The starting design is an antibody Fv that sits against an acidic loop and the neighbouring helices of a PqqD family protein from the Bacteroidota/Chlorobiota group.

Target: MAAQYTPHPDVSFTSLDESESVLLHMKTKQYYSLNETGTFIWDAFQQGATVEDIAERLTEVYDIERDDALEYVAGFFEELSSEGLVQRVDGP

Starting design: VH: QVQLQQSRAELARPGASVKMSCKASGYTSRFETSQWVKQRPGQALEWIGYIVLDLDLVKNNQKFKDKATLTADKSSSTAYMQLSSLTSDDSAVYYCARSGRLSDYWGQGTTLTVSS VL: DIVLTQSPAILSVTPGDSVSLSCRASQSVGDRLHWYQQRSHESPRLLITYASTLASGIPSRFSGNGSGTDFTLNINSVETEDFGMYFCQQKYSSPYTFGGGTKLEIK

Modelled complex:
């Protein structure tokens, strides 16, 4: 069962250029660099896409199996959660 | 025009390791998967695995888990495959390919001969 | 592992003939079935992606159909450059296996 997440209210997103962006925690001043793929994932996440929805979108741009995309996206959010940049929600 | 240049043919002894390379030139796509395929003479193609350079994502065929290690250097657009503990069964042509949804590009192949 | 069975193993034809090559999967792969051509001593070349979509730069005499477990590659009016090996590959479930191939040879 994939964990669910919500954006952290104190984290802001800033685009540096077409292929890089930064998440900044406004209170801790920690920042986390996102490459082009991370920016793609974050944009979808902010629009309400689930981990599963984002994984499906990755399979539309990469020649990659759905389960591999799901594992990658889940790992991406687990890492952001460990950095305090998203909030984990206990789901079913 | 995208071209994939694979490293030269290898002659190796049993038990050794070799590392092959596959470099893209003229390459502009940023969402492609780099695949590796084995072909022994007179046999079908075997999928070894893929690496997605932009994601640092590697997927191996479990048959090759302890045989092949896939890596990449994103800055040089080069994919690598290391084959370890070589046996005569590893003698084959190895192809790399970059794939997208409607197209692929294949390297010329690297021939590995393992002899005692 | 998903097994892909190609038939016939060898298909002997005269240039100008139209032919069909079969690929059958041991379980459904949806439309995640791709066709490749490999001429003697050459690298494979993608012909058909997602069962029926013609790859970039491939002549329209090639076409594909099928879904699930039964797939066909069609070559309308075979030309001399078409002789060689043809392989199917599924990209539905890892490992992404290939079929054993069909050799298209001159009669």

All structures here are predicted, and all outcomes are computed from their interfaces, not measured. Antibody residues carry H: for the heavy chain or L: for the light chain and are numbered sequentially along each; residues without a prefix belong to the target.

The target loop runs from Tyr62 to Glu65. H:Phe31, H:Val52 and H:Leu55 gather around Tyr62, while Asp63 forms a salt bridge with L:Lys91 and hydrogen bonds with H:Gln35 and H:Ser99. H:Tyr50 rests on Ile64, and L:Ser94 and L:Tyr96 hold Glu65. On the helices, H:Arg30 pairs with Glu36 and H:Lys59 with Asp68. Each candidate is made from, and compared with, the best design so far, called the reference.

The first candidate carries H:E32Y, replacing a glutamate that only grazes Tyr62. Predicted affinity is lower, and the substitution is dropped. The candidate has no reliably modelled pose, so contacts cannot explain why trading an acid for a ring does poorly near this acidic surface.

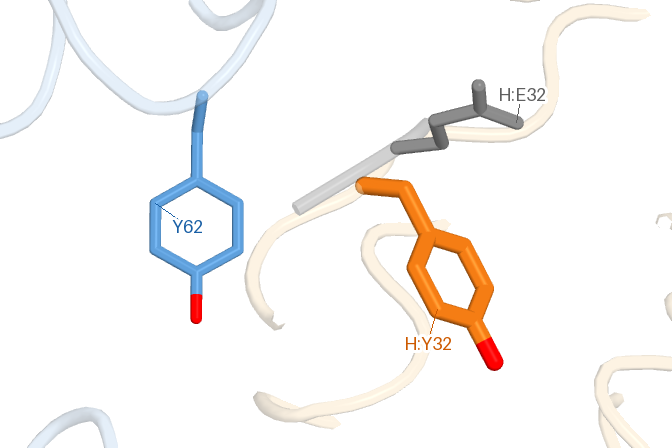
H:E32Y beside Tyr62, with the old side chain in gray, the new one in orange and the target in blue. Only one of the repeated predictions is pictured each time, with dashes for its possible hydrogen bonds; the discussion ignores those that don't recur across predictions.

L:R32Y puts tyrosine in place of an arginine that lightly brushes Ile64. Computed binding goes down, and the arginine stays. The placement of the antibody is uncertain, but losing a positive charge may weaken its attraction to the target's carboxylates.

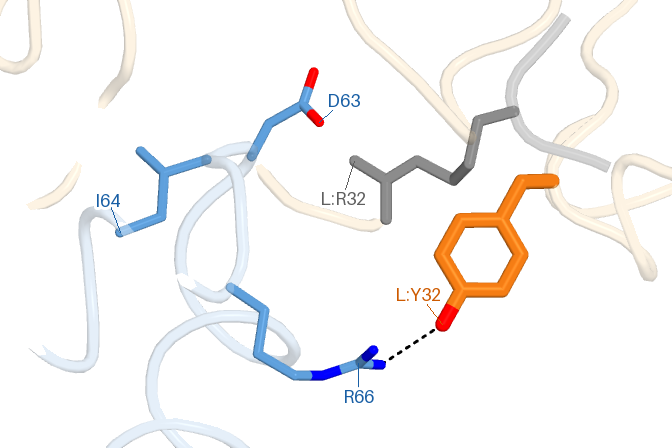
L:R32Y with Asp63, Ile64 and Arg66 of the target.

In the third heavy-chain binding loop, H:R101Y replaces an arginine in marginal contact with Thr59. This candidate is expected to be a weaker binder and is set aside. No dependable pose emerges. Charge may again matter, since electrostatic attraction does not require close packing.

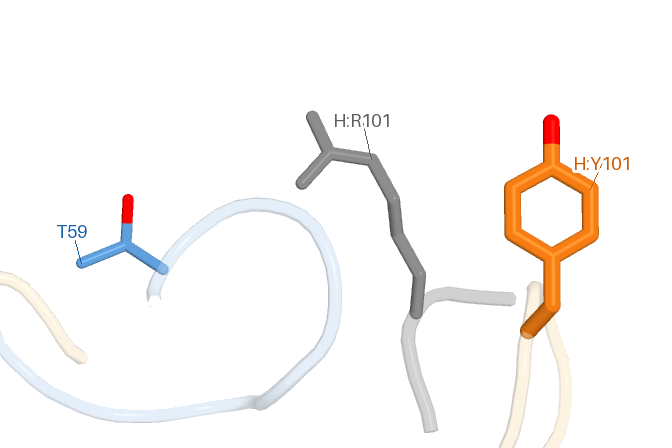
H:R101Y near Thr59, with the candidate laid onto the reference pose.

H:V52I adds a methylene group to a valine that lies against Tyr62. Predicted binding is reduced, so valine is retained. The bound geometry is unresolved; one possibility is that the space beside the target's ring admits nothing larger.

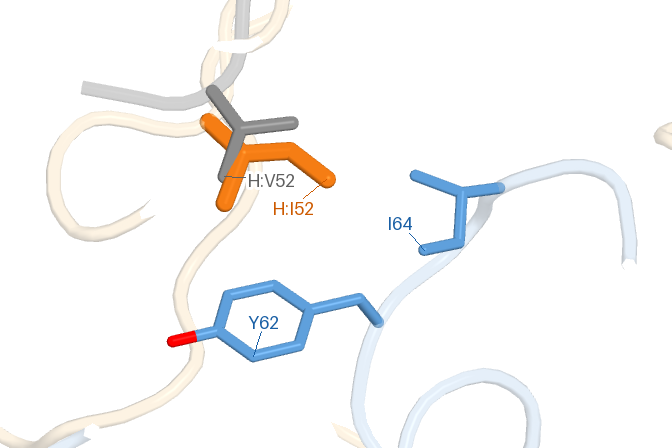
H:V52I alongside Tyr62 and Ile64.

The next substitution, H:T33H, changes a threonine at the fringe of Asp63. Predicted affinity decreases, leaving the starting design as the reference. Histidine cannot be placed with confidence, though its ring may be too bulky so near the target loop.

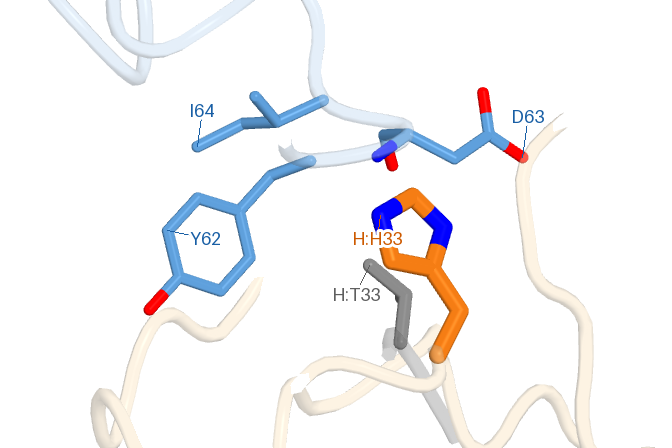
H:T33H laid onto the reference pose, with Tyr62, Asp63 and Ile64.

H:L57I exchanges a leucine that just reaches Ile64 and Asp68 for its isomer. Predicted affinity is higher, and this candidate becomes the reference. H:Ile57 packs against Asp68 and Tyr72. Nearby, H:Tyr50 gains a hydrogen bond to the Glu65 backbone, and H:Lys59 gains a salt bridge to Glu65 while giving up its packing on Asp68. Branching closer to the backbone appears to fit this helix better and may help the neighbouring polar groups settle.

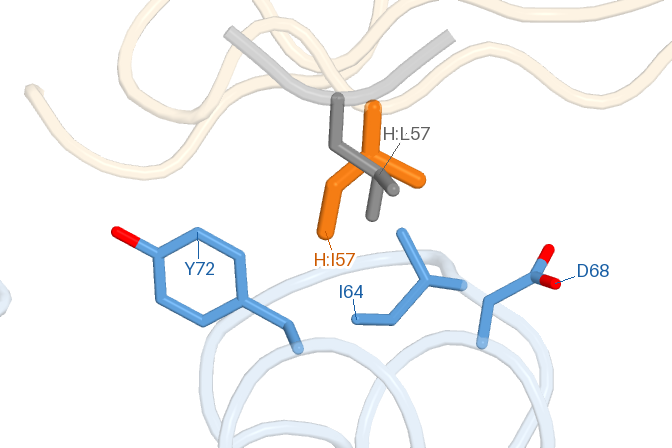
H:L57I with Ile64, Asp68 and Tyr72.

H:F31Q substitutes a flexible amide for a ring that, in the new reference, touches Glu36, Val61 and Tyr62. Predicted binding is essentially unchanged, and phenylalanine stays. The glutamine loses Glu36 but still lies against Val61 and Tyr62, suggesting that covering these residues does not require an aromatic side chain.

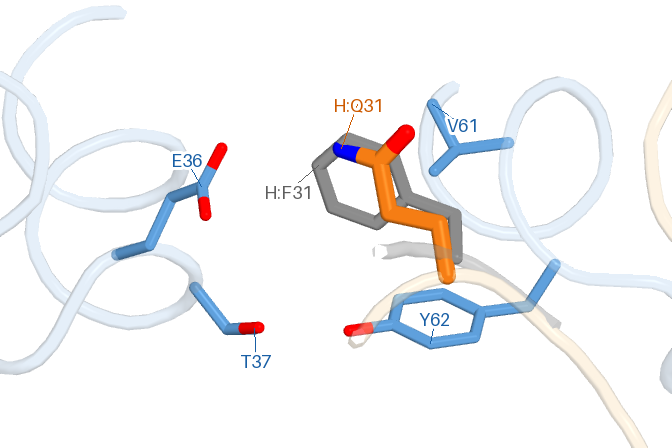
H:F31Q among Glu36, Thr37, Val61 and Tyr62.

In the second light-chain binding loop, L:T53I alters a threonine with no persistent target contact. Computed binding stays about level, and the substitution is not adopted. Isoleucine also fails to engage the target, so its added hydrophobic surface probably has nothing to cover.

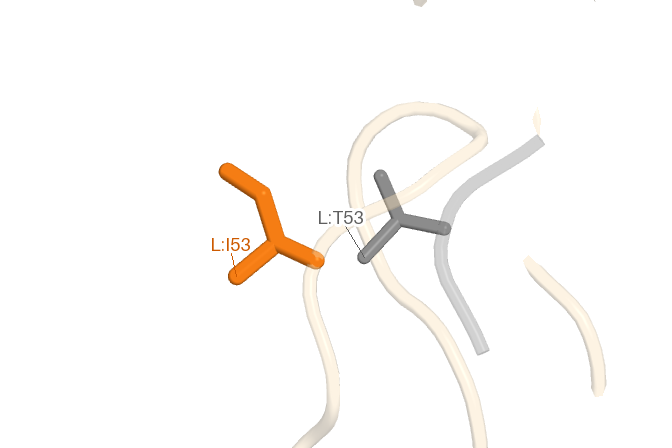
L:T53I, with no target residue near enough to be drawn.

H:R30H replaces the arginine that lies along Glu36 and forms a salt bridge with it. Predicted affinity is about the same, so the reference stands. Histidine keeps the packing on Glu36 and, although the salt bridge is gone, makes a backbone hydrogen bond to Tyr62. The new bond may offset the lost ion pair.

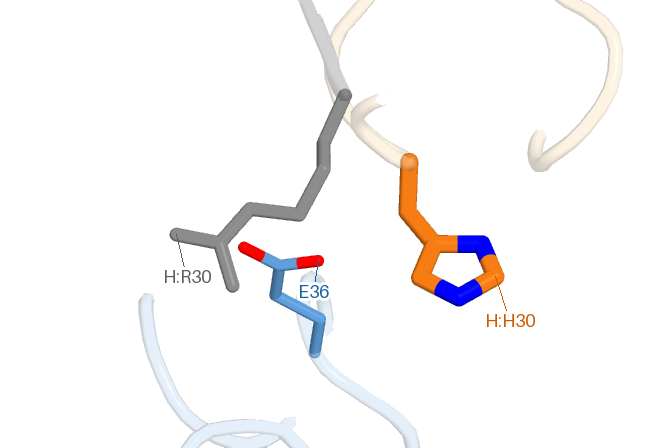
H:R30H next to Glu36.

L:G30R introduces a long, charged side chain at a glycine that has no stable contact with the target. Computed binding goes up, and the substitution is carried forward with H:L57I. L:Arg30 forms a salt bridge to Glu56, and its neighbour L:Arg32 now also pairs with Glu56 and hydrogen-bonds to Thr59. Arginine seems to supply both the reach and the charge to bring this light-chain loop into play against an acidic helix.

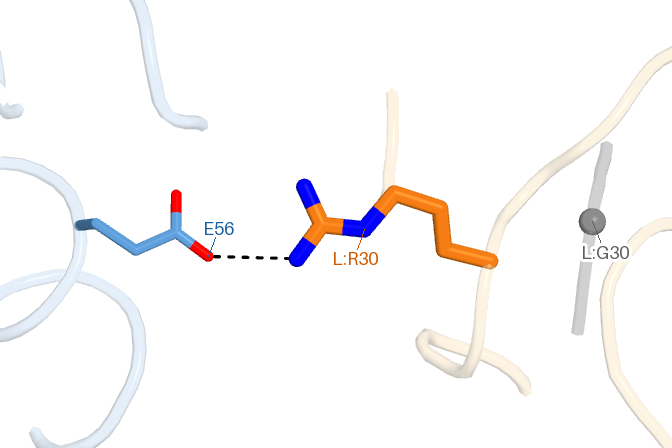
L:G30R and the target's Glu56.

With H:V52Y, an aromatic ring takes the place of the valine resting on Tyr62. Predicted affinity is far lower, and the candidate is discarded. No trustworthy pose is available, but the results for isoleucine and tyrosine together suggest a site with little spare room.

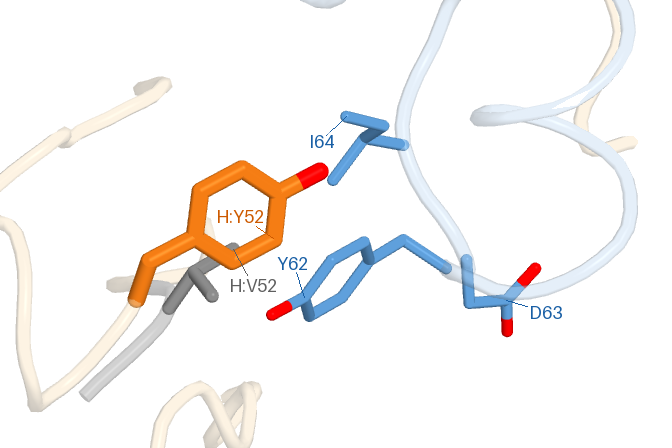
H:V52Y superimposed on the reference pose, with Tyr62, Asp63 and Ile64.

H:T33R changes a threonine that by now packs against Asp63 and hydrogen-bonds to its backbone. Predicted binding is greatly reduced, and threonine is kept. The arginine's contacts cannot be assigned reliably. Like histidine, it probably crowds a position suited to a short polar group, however attractive a positive charge beside aspartate may look.

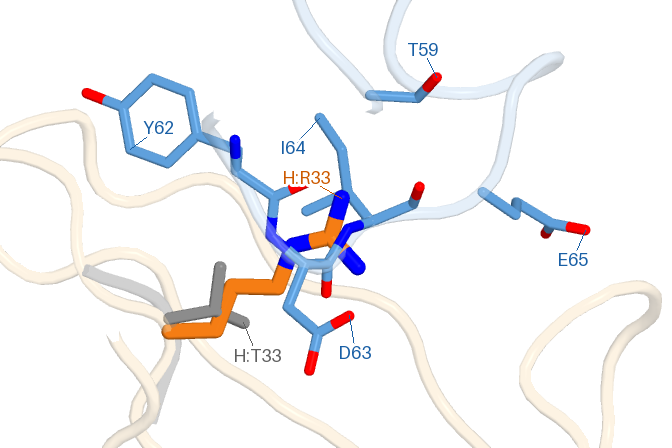
H:T33R laid onto the reference pose, with Thr59 and the loop from Tyr62 to Glu65.

H:R101Q puts a neutral amide where the arginine now skims Glu60 and Val61. This candidate is expected to be a much weaker binder, and the reference holds. Its pose is too uncertain to interpret. Because glutamine is also polar and flexible, the result points toward arginine's charge, or perhaps its reach, as the useful feature.

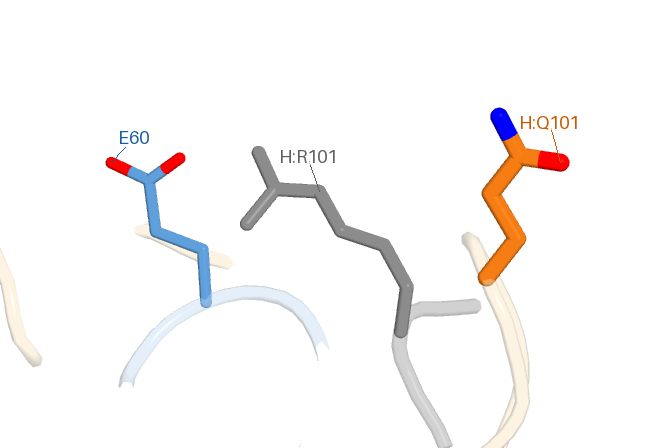
H:R101Q near Glu60.

L:Y96F removes the hydroxyl from a tyrosine that leans on Glu65 and hydrogen-bonds to its backbone. Predicted affinity increases, making this candidate the new reference. The phenylalanine lacks that bond but packs across Asp63, Ile64 and Glu65, while L:Tyr50 gains a hydrogen bond to Asp63. Without the hydroxyl, the ring may seat more closely along the loop. A hydrogen bond can be worth surrendering when the surrounding fit improves.

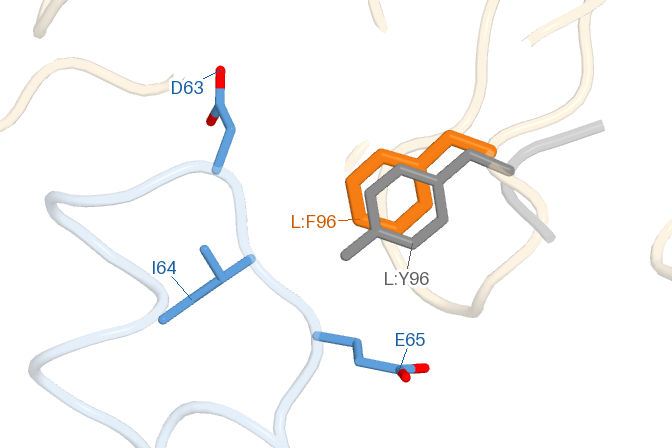
L:Y96F with Asp63, Ile64 and Glu65.

H:R30Y sets a tyrosine in place of the arginine that packs and pairs with Glu36. Computed binding goes down sharply, so arginine remains. The tyrosine touches Ser19, Asn35 and Glu36 and makes a backbone hydrogen bond to Glu36, but the salt bridge disappears. Asp63 also loses its packing and backbone bond with H:Thr33 and its bond with L:Tyr50. Since histidine is tolerated here in an earlier reference without the salt bridge, the likelier cause is that the larger ring disturbs the hold on Asp63.

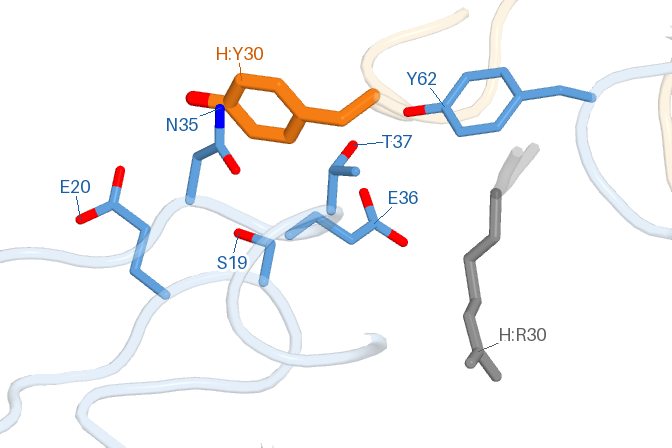
H:R30Y with Ser19, Glu20, Asn35, Glu36, Thr37 and Tyr62, the reference antibody laid onto the candidate's pose.

H:R101N shortens and neutralizes an arginine that has no lasting target contact in the current reference. Predicted affinity is lower, and the substitution is not kept. The asparagine's backbone hydrogen-bonds to that of Val61, and L:Tyr50 gains packing on Glu60. H:Thr33, however, lets go of Asp63 and bonds to the Tyr62 backbone instead. That rearrangement may contribute, but lost positive charge is common to tyrosine, glutamine and asparagine, making longer-range attraction the simplest inference.

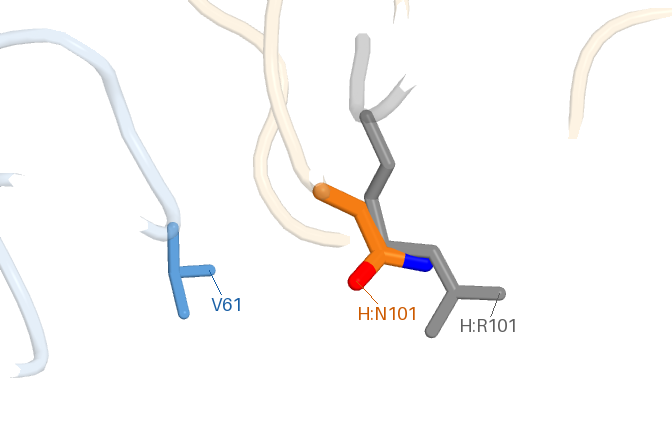
H:R101N beside Val61.

H:L55Y replaces the leucine nestled among Thr37, Tyr62 and Tyr72. Predicted affinity decreases steeply, and leucine is retained. The antibody shifts on the target: the tyrosine leaves Thr37 and Tyr62, lies against Tyr72 and Gly75, and hydrogen-bonds to Glu79. H:Phe31 moves off Glu36, Phe40 and Val61 onto Thr37 and Ile64, with a backbone hydrogen bond to Thr37. The ring apparently cannot fit the leucine's niche, and the new contacts do not seem to repay those displaced.

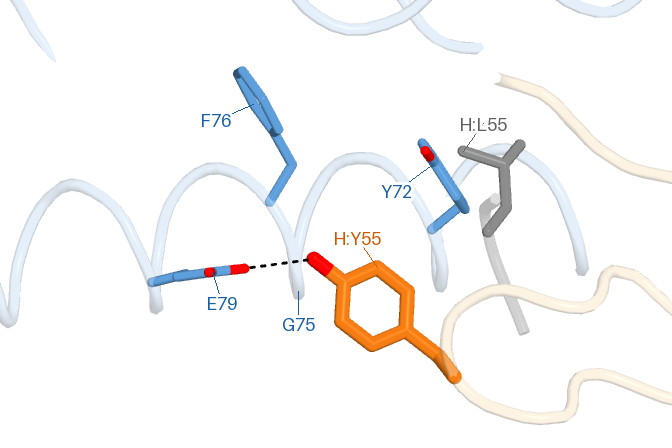
H:L55Y with Tyr72, Gly75, Phe76 and Glu79, the reference antibody laid onto the candidate's pose.

The best design overall is H:L57I + L:G30R + L:Y96F. Its predicted binding is greatly improved over the start, and its interface is modelled with confidence.

Final design: VH: QVQLQQSRAELARPGASVKMSCKASGYTSRFETSQWVKQRPGQALEWIGYIVLDLDIVKNNQKFKDKATLTADKSSSTAYMQLSSLTSDDSAVYYCARSGRLSDYWGQGTTLTVSS VL: DIVLTQSPAILSVTPGDSVSLSCRASQSVRDRLHWYQQRSHESPRLLITYASTLASGIPSRFSGNGSGTDFTLNINSVETEDFGMYFCQQKYSSPFTFGGGTKLEIK

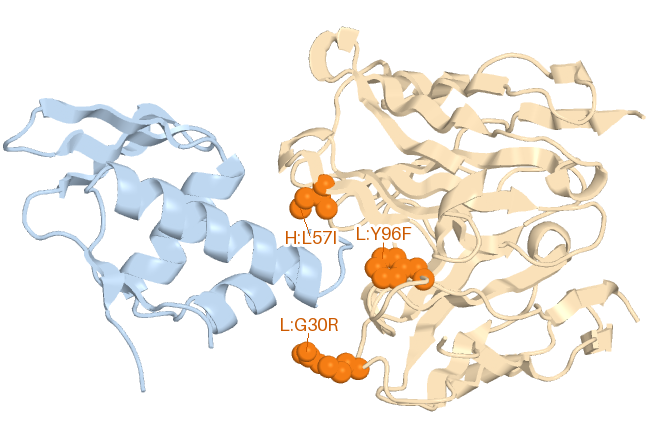
The whole final complex, with the target in pale blue, the antibody in pale orange and the substituted side chains as orange spheres.

The predictions favor a binder that fits closely around the loop from Tyr62 to Glu65. Asp63 is central, held by H:Thr33, H:Ser99, L:Tyr50 and L:Lys91. H:Tyr50 and L:Ser94 hydrogen-bond to Glu65, and L:Phe96 serves better along this loop than tyrosine does. Around Tyr62 and Tyr72, the preferred side chains are aliphatic and specific in shape: H:Val52, H:Leu55 and H:Ile57. The position of H:Phe31 is more forgiving and also accepts glutamine.

Around this core, the predictions favor positive charge: L:Arg30 and L:Arg32 at Glu56, H:Lys59 at Glu65 and Asp68, and H:Arg101 even without a steady partner. H:Arg30 meets Glu36, although histidine does about as well there. The changes to avoid are neutralizing L:Arg32 or H:Arg101, enlarging H:Thr33 or H:Val52, and putting tyrosine in place of H:Arg30 or H:Leu55, where new contacts at the edge come at the expense of the modelled hold on the central loop.